# Changing an antibody Fv against a Microthrix helix-turn-helix regulator

The target is a helix-turn-helix transcriptional regulator from Microthrix.

Target sequence: MRAPSCRTTRVTLSVGYGLGGWCRLRSAVVARDRTRDRAVAEAFGARVRELRLERGMTQEGLAEAAEVHATFVSNLERGYRVPSLPTVLRVAAGLGVSAGRLVDGIEA

Starting Fv, with VH and VL each numbered sequentially: VH: QVQLVESGGGVVQPGRSLRLSCAASGFTISKYEMHWVRQAPGKGLEWVALIWLNSGNKYYSDSVKGRFTISRDNSKNTLYLQLKSLRPDDTAVYYCVGRSFGFSPGNYFHWGQGTLVTVSS VL: DIQMTQSPSSLSASIGDRVTITCRASRHSRLFFNWYQHKPGRAPKLLIYEADSLQAGVPSRFSGSGSGTDFTFTISSLQPEDFATYYCQQDLFRSLAFGGGTKVDIK

All structures and binding outcomes here are predictions from computer models, not measurements.

1. Problem: VL Arg30 sits close to target Arg101, another positive charge. Is R30S positive, negative or neutral for affinity? Solution: Positive, by prediction, and this variant becomes the working design. Ser30 hydrogen-bonds to target Glu54 through both backbone and side chain, and VL Phe93 gains a backbone hydrogen bond with target Arg55. The small polar residue probably relieves repulsion while suiting its acidic neighbour.

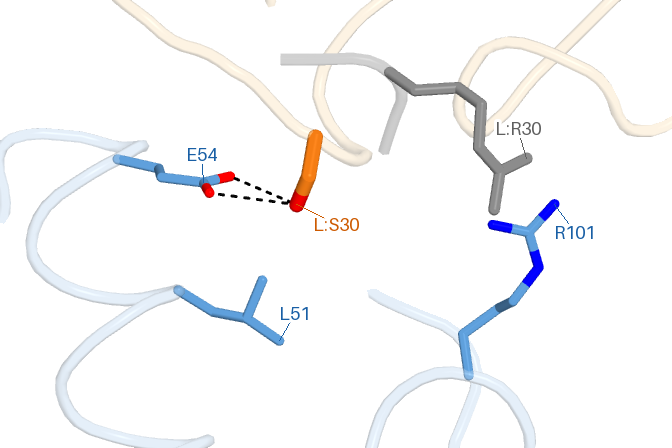
VL R30S, with the old side chain in gray, the new one in orange, and target Leu51, Glu54 and Arg101 in blue. Dashes in these pictures mark polar contacts in a single prediction; the text follows the consensus of the predictions, so the two can differ.

2. Problem: VL Ser29 grazes target Glu54, while VL Phe32 rests against target Leu51, Glu54, Arg55, Leu95 and Val97. How do S29Y and F32I together alter recognition? Solution: Predicted recognition worsens sharply, and no reliable binding pose emerges. Isoleucine may cover this patch poorly and tyrosine may crowd its edge, but this variant cannot separate the effects.

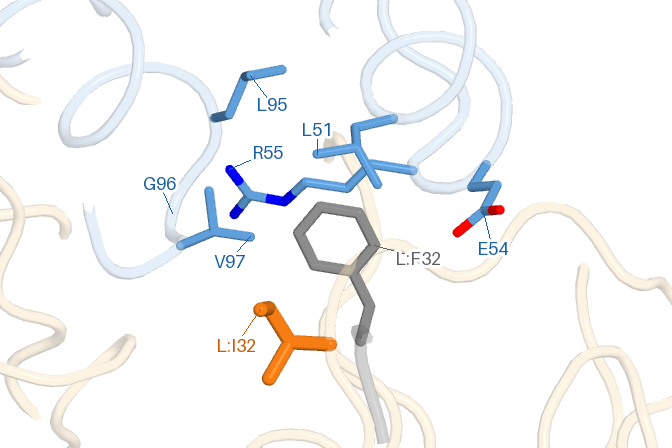
VL F32I overlaid on the earlier pose, near target Leu51, Arg55 and Val97.

3. Problem: VH Trp52 lies against target Glu64 and Ala65. Is the W52N variant going to bind worse? Solution: Yes, it is predicted to bind far worse. The model cannot place the antibody with confidence. Small, polar asparagine probably cannot replace the broad ring that covers this stretch of helix.

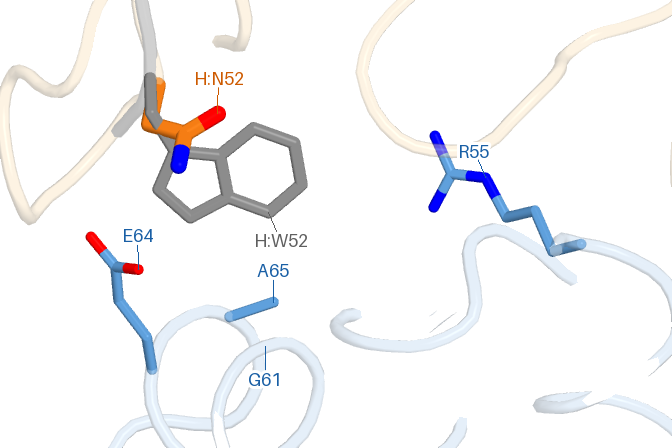
VH W52N overlaid on the earlier pose, near target Glu64 and Ala65.

4. Problem: VH Asn54 hydrogen-bonds to target Glu67. True or false: the N54R variant and the working design bind about equally? Solution: True, as modelled, and Asn54 stays. Arginine forms a salt bridge with Glu67, but VH Trp52 loses contact with target Ala65. These may cancel, or the charge pair may be worth little more than the hydrogen bond it replaces.

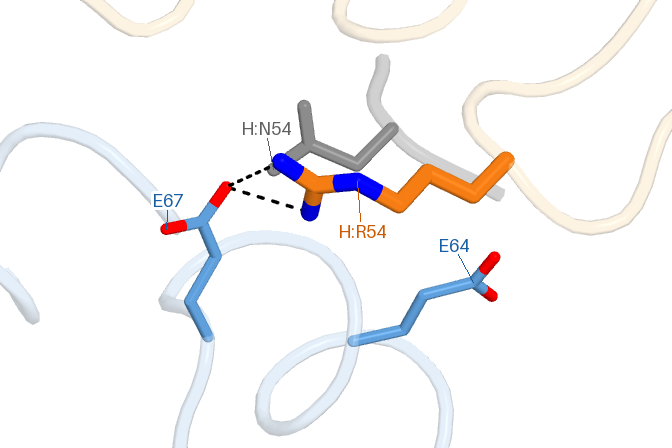
VH N54R beside target Glu64 and Glu67.

5. Problem: VL Leu31 nestles against target Leu51, Val97 and Arg101. Where does L31R stand relative to the working design? Solution: Far behind in predicted binding, with no dependable pose. Arginine would bring a charge into a greasy patch beside the positive Arg101, which likely explains the loss.

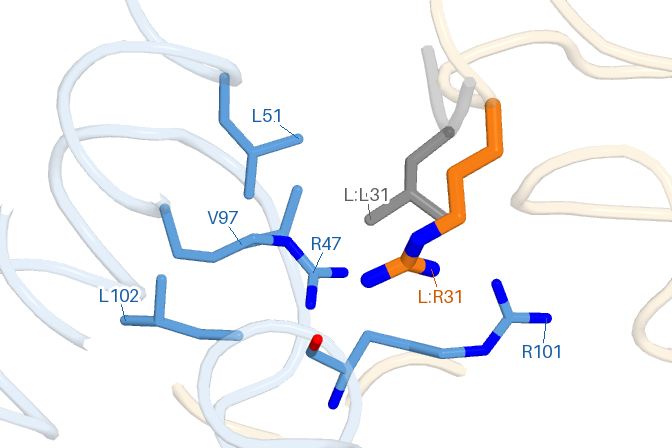
VL L31R overlaid on the earlier pose, near target Leu51, Val97 and Arg101.

6. Problem: VL Phe32 reaches from target Leu51, Glu54 and Arg55 across to Leu95 and Val97. How does F32G rate for affinity? Solution: Strongly negative, the model predicts, and the complex has no clear arrangement. Glycine has no side chain, so it probably leaves a cavity and loosens the CDR-L1 loop.

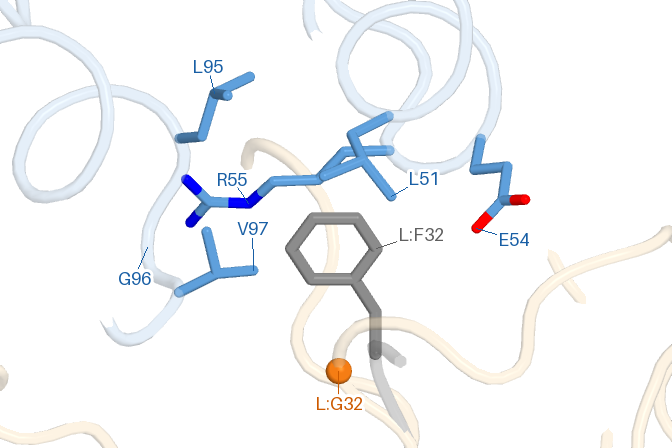
VL F32G overlaid on the earlier pose, near target Leu51, Leu95 and Val97.

7. Problem: F32W puts a larger ring on that same patch in place of VL Phe32. What happens to recognition? Solution: It is computed to become much worse, again without a trustworthy pose. Being aromatic is apparently not enough, and tryptophan may be too bulky for the space phenylalanine fills.

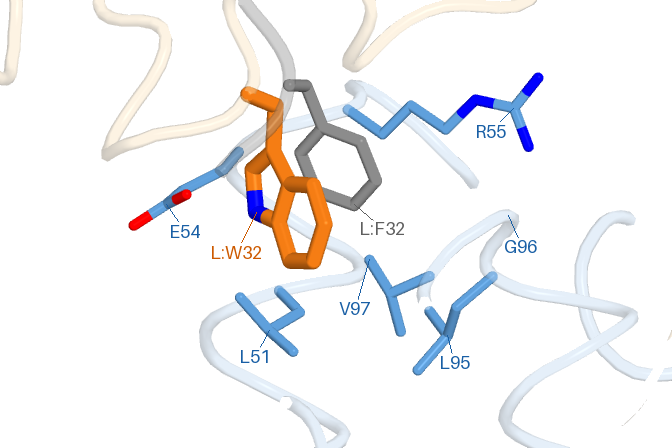
VL F32W overlaid on the earlier pose, near target Leu51, Glu54 and Arg55.

8. Problem: VH Arg99 sits near the like-charged target Arg55, while touching target Gly96 and hydrogen-bonding to its backbone. Will R99Q weaken binding? Solution: Yes, predicted binding falls steeply, and the antibody's placement becomes uncertain. Glutamine removes the like charge but may be too short to reach Gly96. Any repulsion here seems outweighed by what arginine provides.

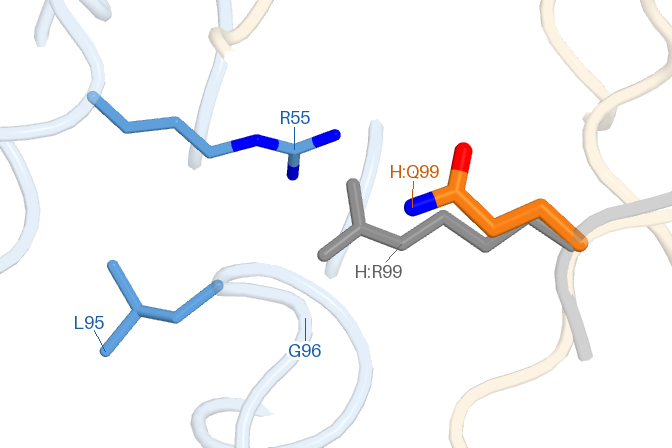
VH R99Q overlaid on the earlier pose, near target Arg55 and Gly96.

9. Problem: VH Tyr108 leans on target Val97 and Ser98 and hydrogen-bonds to the Ser98 backbone, while VL Phe32 covers the patch around target Leu51. Is it true that VH Y108M with VL F32T leaves binding about equal? Solution: False; predicted binding is far worse. Met108 contacts target Gly96 instead, and Thr32 only brushes target Glu54. Losing either ring could be responsible.

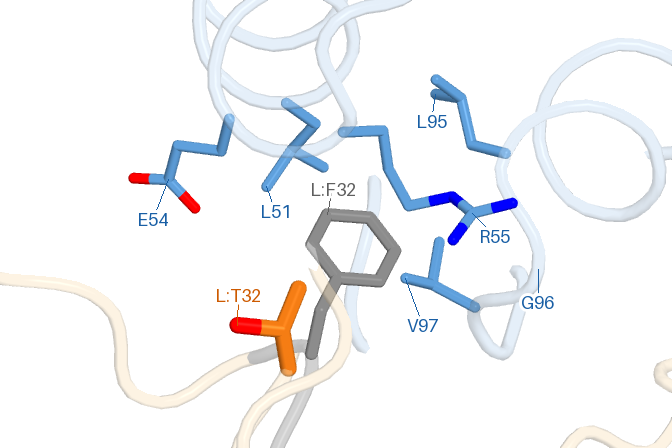
VL F32T with target Leu51, Glu54, Arg55 and Val97.

10. Problem: VL Ser29 makes only glancing contact with target Glu54. Where does S29Y alone stand against the working design? Solution: Far behind in computed binding, and no convincing pose is found. The old contact does little to explain this. Tyrosine may crowd the target helix or reshape CDR-L1.

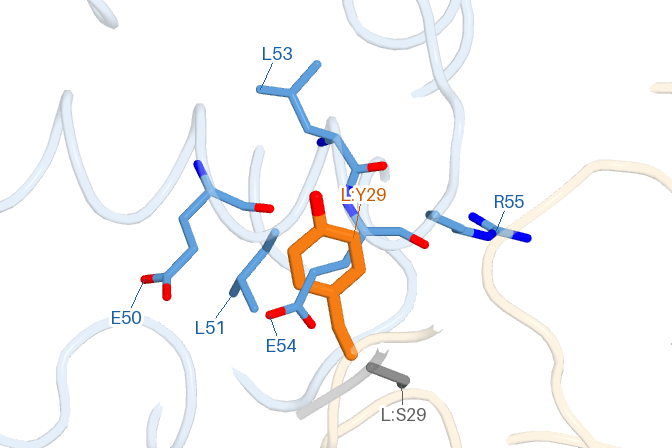
VL S29Y overlaid on the earlier pose, near target Glu50, Leu53 and Glu54.

11. Problem: VH Glu33 forms a salt bridge with target Arg55. Is E33F positive, negative or neutral for affinity? Solution: Heavily negative, by prediction, leaving the binding geometry unresolved. Phenylalanine cannot pair with the charge, which probably leaves Arg55 uncompensated near the positive VH Arg99.

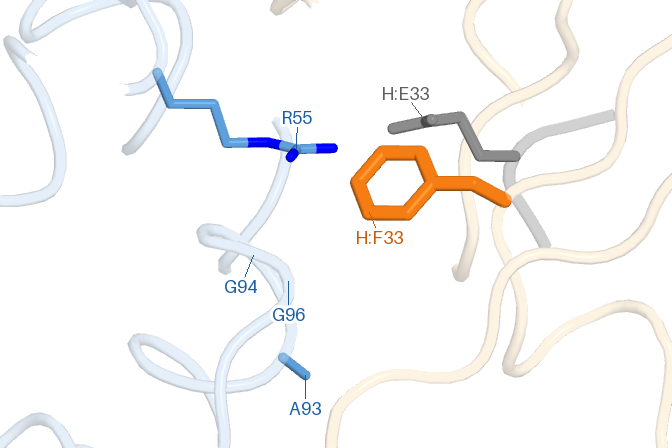
VH E33F with target Arg55, Gly94 and Gly96.

12. Problem: VL Phe93 touches target Met57 and Gly61 and shares a backbone hydrogen bond with target Arg55. How does F93Y alter recognition? Solution: Predicted recognition improves, and the change joins the working design. Tyr93 keeps those contacts and adds target Gly56, although VH Trp52 slips off target Ala65. The hydroxyl-bearing ring may fit this target loop more fully.

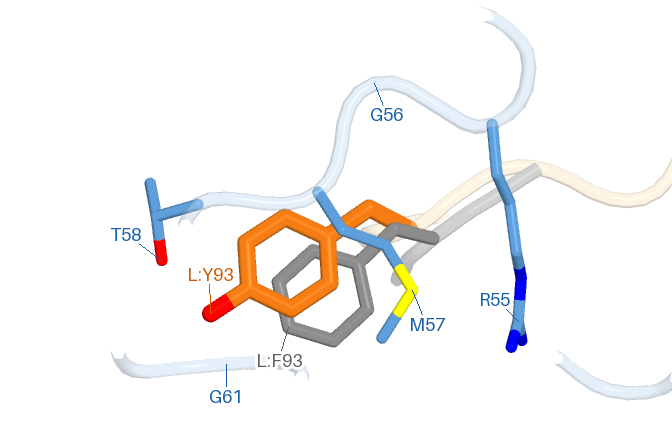
VL F93Y beside target Arg55, Gly56, Met57 and Gly61.

13. Problem: Neither VH Phe109 nor VL Arg94 touches the target consistently. Is a variant with VH F109G and VL R94K going to bind worse? Solution: No, it is expected to bind better, and both changes are kept. The new residues make no lasting contact either. Elsewhere, VH Trp52 regains target Ala65, and VH Asn54 hydrogen-bonds to that residue's backbone and rests against target Glu67. Hydrogen bonds from VH Trp52 and the VH Ser55 backbone to target Glu64 disappear, as does contact between VH Phe101 and target Gly94. The benefit may come from shifted loops, and neither change can be credited alone.

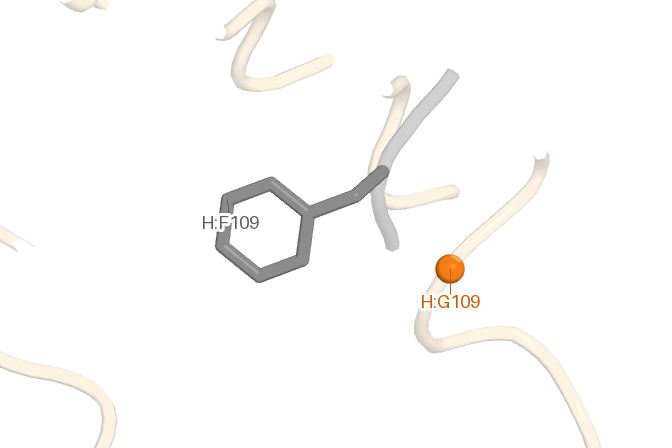
VH F109G, with no target residue close enough to be drawn.

14. Problem: VH Tyr108 hydrogen-bonds to the backbone of target Ser98. True or false: Y108E binds about as well as the working design? Solution: False; modelled binding is much weaker. Glu108 has no stable contact. VH Lys31 also loses its salt bridge to target Glu67, VH Trp52 leaves target Met57, and VH Asn54 loses its bond to target Ala65. The tyrosine may help position VH as a whole.

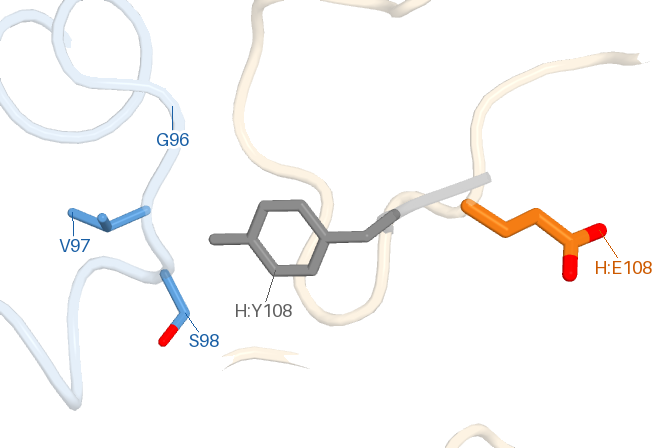
VH Y108E with target Gly96, Val97 and Ser98.

15. Problem: VL Phe32 now contacts target Leu51, Glu54, Arg55 and Val97. Where does F32M stand relative to the working design? Solution: Far behind in predicted binding. Methionine covers a similar patch, trading Glu54 for target Leu95. VL Leu92 loses its backbone hydrogen bond to Arg55, VH Asn54 switches its bond from target Ala65 to Glu67, and VH Arg99 meets target Gly96. These exchanges hardly explain so large a drop, but a flexible chain may fill the space less well than a rigid ring.

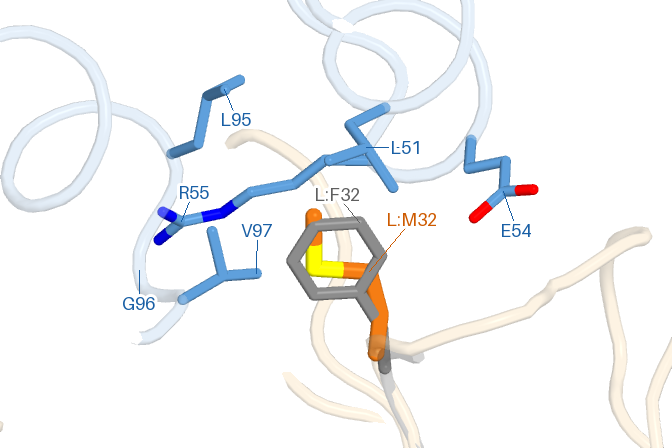
VL F32M among target Leu51, Arg55, Leu95 and Val97.

16. Problem: VH Ser55 touches and hydrogen-bonds to target Glu64. VL Glu50 hydrogen-bonds to the backbone and side chain of target Ser98, and lies against target Arg101, bonding to it through its own backbone. How do VH S55V and VL E50D together rate for affinity? Solution: Strongly negative in the model, with no credible pose. Valine lacks serine's hydroxyl and aspartate has less reach than glutamate, so either could be at fault.

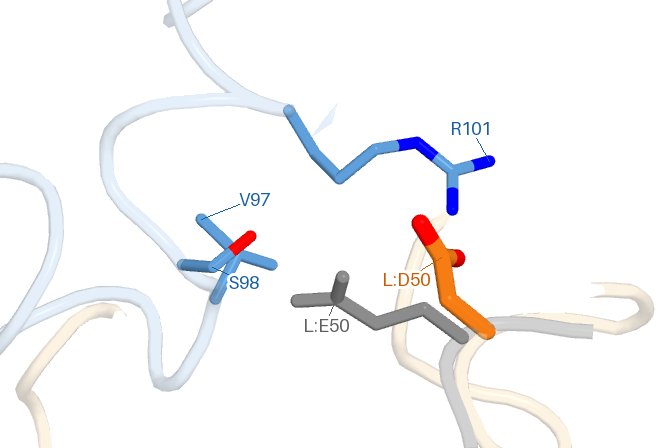
VL E50D overlaid on the earlier pose, near target Ser98 and Arg101.

17. Problem: VH Phe103 rests on target Leu89, and VL Ser30 hydrogen-bonds to target Glu54. How do VH F103M and VL S30Q alter recognition? Solution: Predicted recognition worsens greatly. Met103 loses Leu89, and Gln30 keeps only the backbone bond to Glu54. VL Arg27 loses its bonds to the backbone of target Leu53 and Glu54, though VL Tyr93 gains contact with target Gly61. Both changes plausibly contribute, in unknown shares.

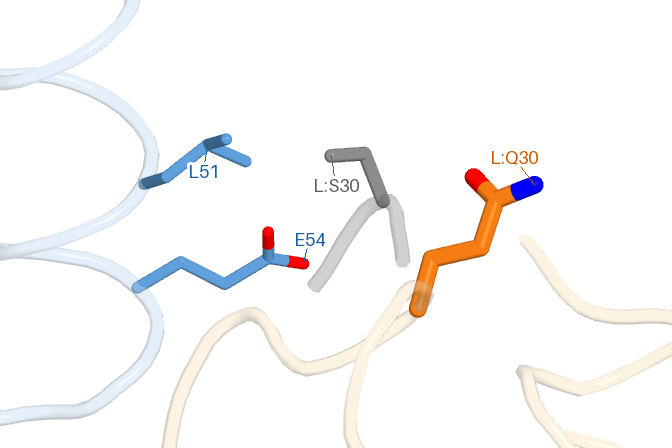
VL S30Q beside target Leu51 and Glu54.

18. Problem: VL Glu50 hydrogen-bonds with target Ser98 and Arg101. Will the E50L variant bind worse? Solution: Yes, far worse by prediction, and the model settles on no reliable complex. Leucine's side chain cannot accept hydrogen bonds from Ser98 or offset the charge of Arg101, which likely accounts for the drop.

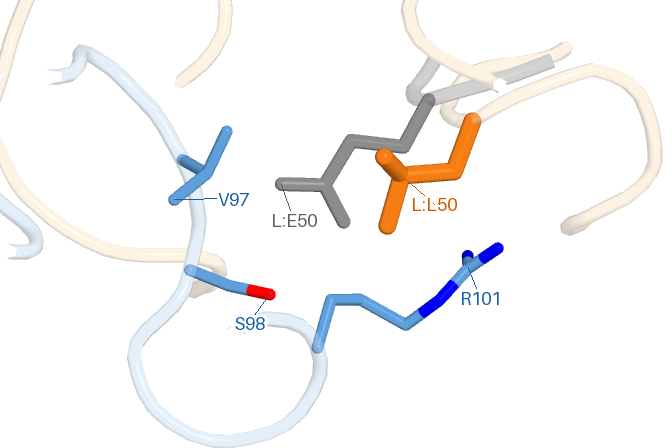
VL E50L overlaid on the earlier pose, near target Val97, Ser98 and Arg101.

The best design is variant 13, which carries VL R30S, F93Y and R94K together with VH F109G. It is predicted to bind far better than the starting Fv, and its interface is modelled with confidence.

Final sequence: VH: QVQLVESGGGVVQPGRSLRLSCAASGFTISKYEMHWVRQAPGKGLEWVALIWLNSGNKYYSDSVKGRFTISRDNSKNTLYLQLKSLRPDDTAVYYCVGRSFGFSPGNYGHWGQGTLVTVSS VL: DIQMTQSPSSLSASIGDRVTITCRASRHSSLFFNWYQHKPGRAPKLLIYEADSLQAGVPSRFSGSGSGTDFTFTISSLQPEDFATYYCQQDLYKSLAFGGGTKVDIK

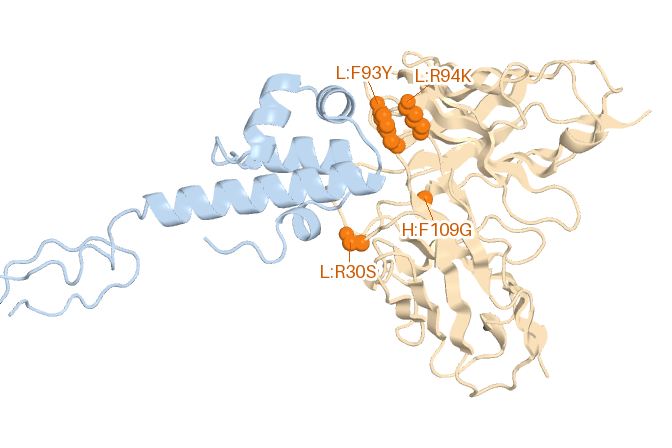
The final complex, with the target in pale blue, the binder in pale orange and side chains that differ from the start as orange spheres.

What does this target want from a binder? The predictions favor closely fitted hydrophobic side chains over target Leu51 and Val97, supplied by VL Leu31 and Phe32. Glycine, methionine and tryptophan all fare far worse than that phenylalanine. They also favor aromatic rings along the stretch from target Gly56 to Ala65, supplied by VL Tyr93 and VH Trp52. VH Phe103 on target Leu89 may matter too, though it is never changed alone.

Around those contacts, the predictions favor matched polar partners: acidic VH Glu33 for target Arg55, VL Glu50 for target Ser98 and Arg101, VH Tyr108 for the Ser98 backbone, and small VL Ser30 for target Glu54. They disfavor arginine at VL positions 30 and 31 near target Arg101, a bulky tyrosine at VL position 29, and hydrophobic replacements for VH Glu33 or VL Glu50. Yet removing a like charge does not always help, since they prefer VH Arg99 to glutamine even beside target Arg55.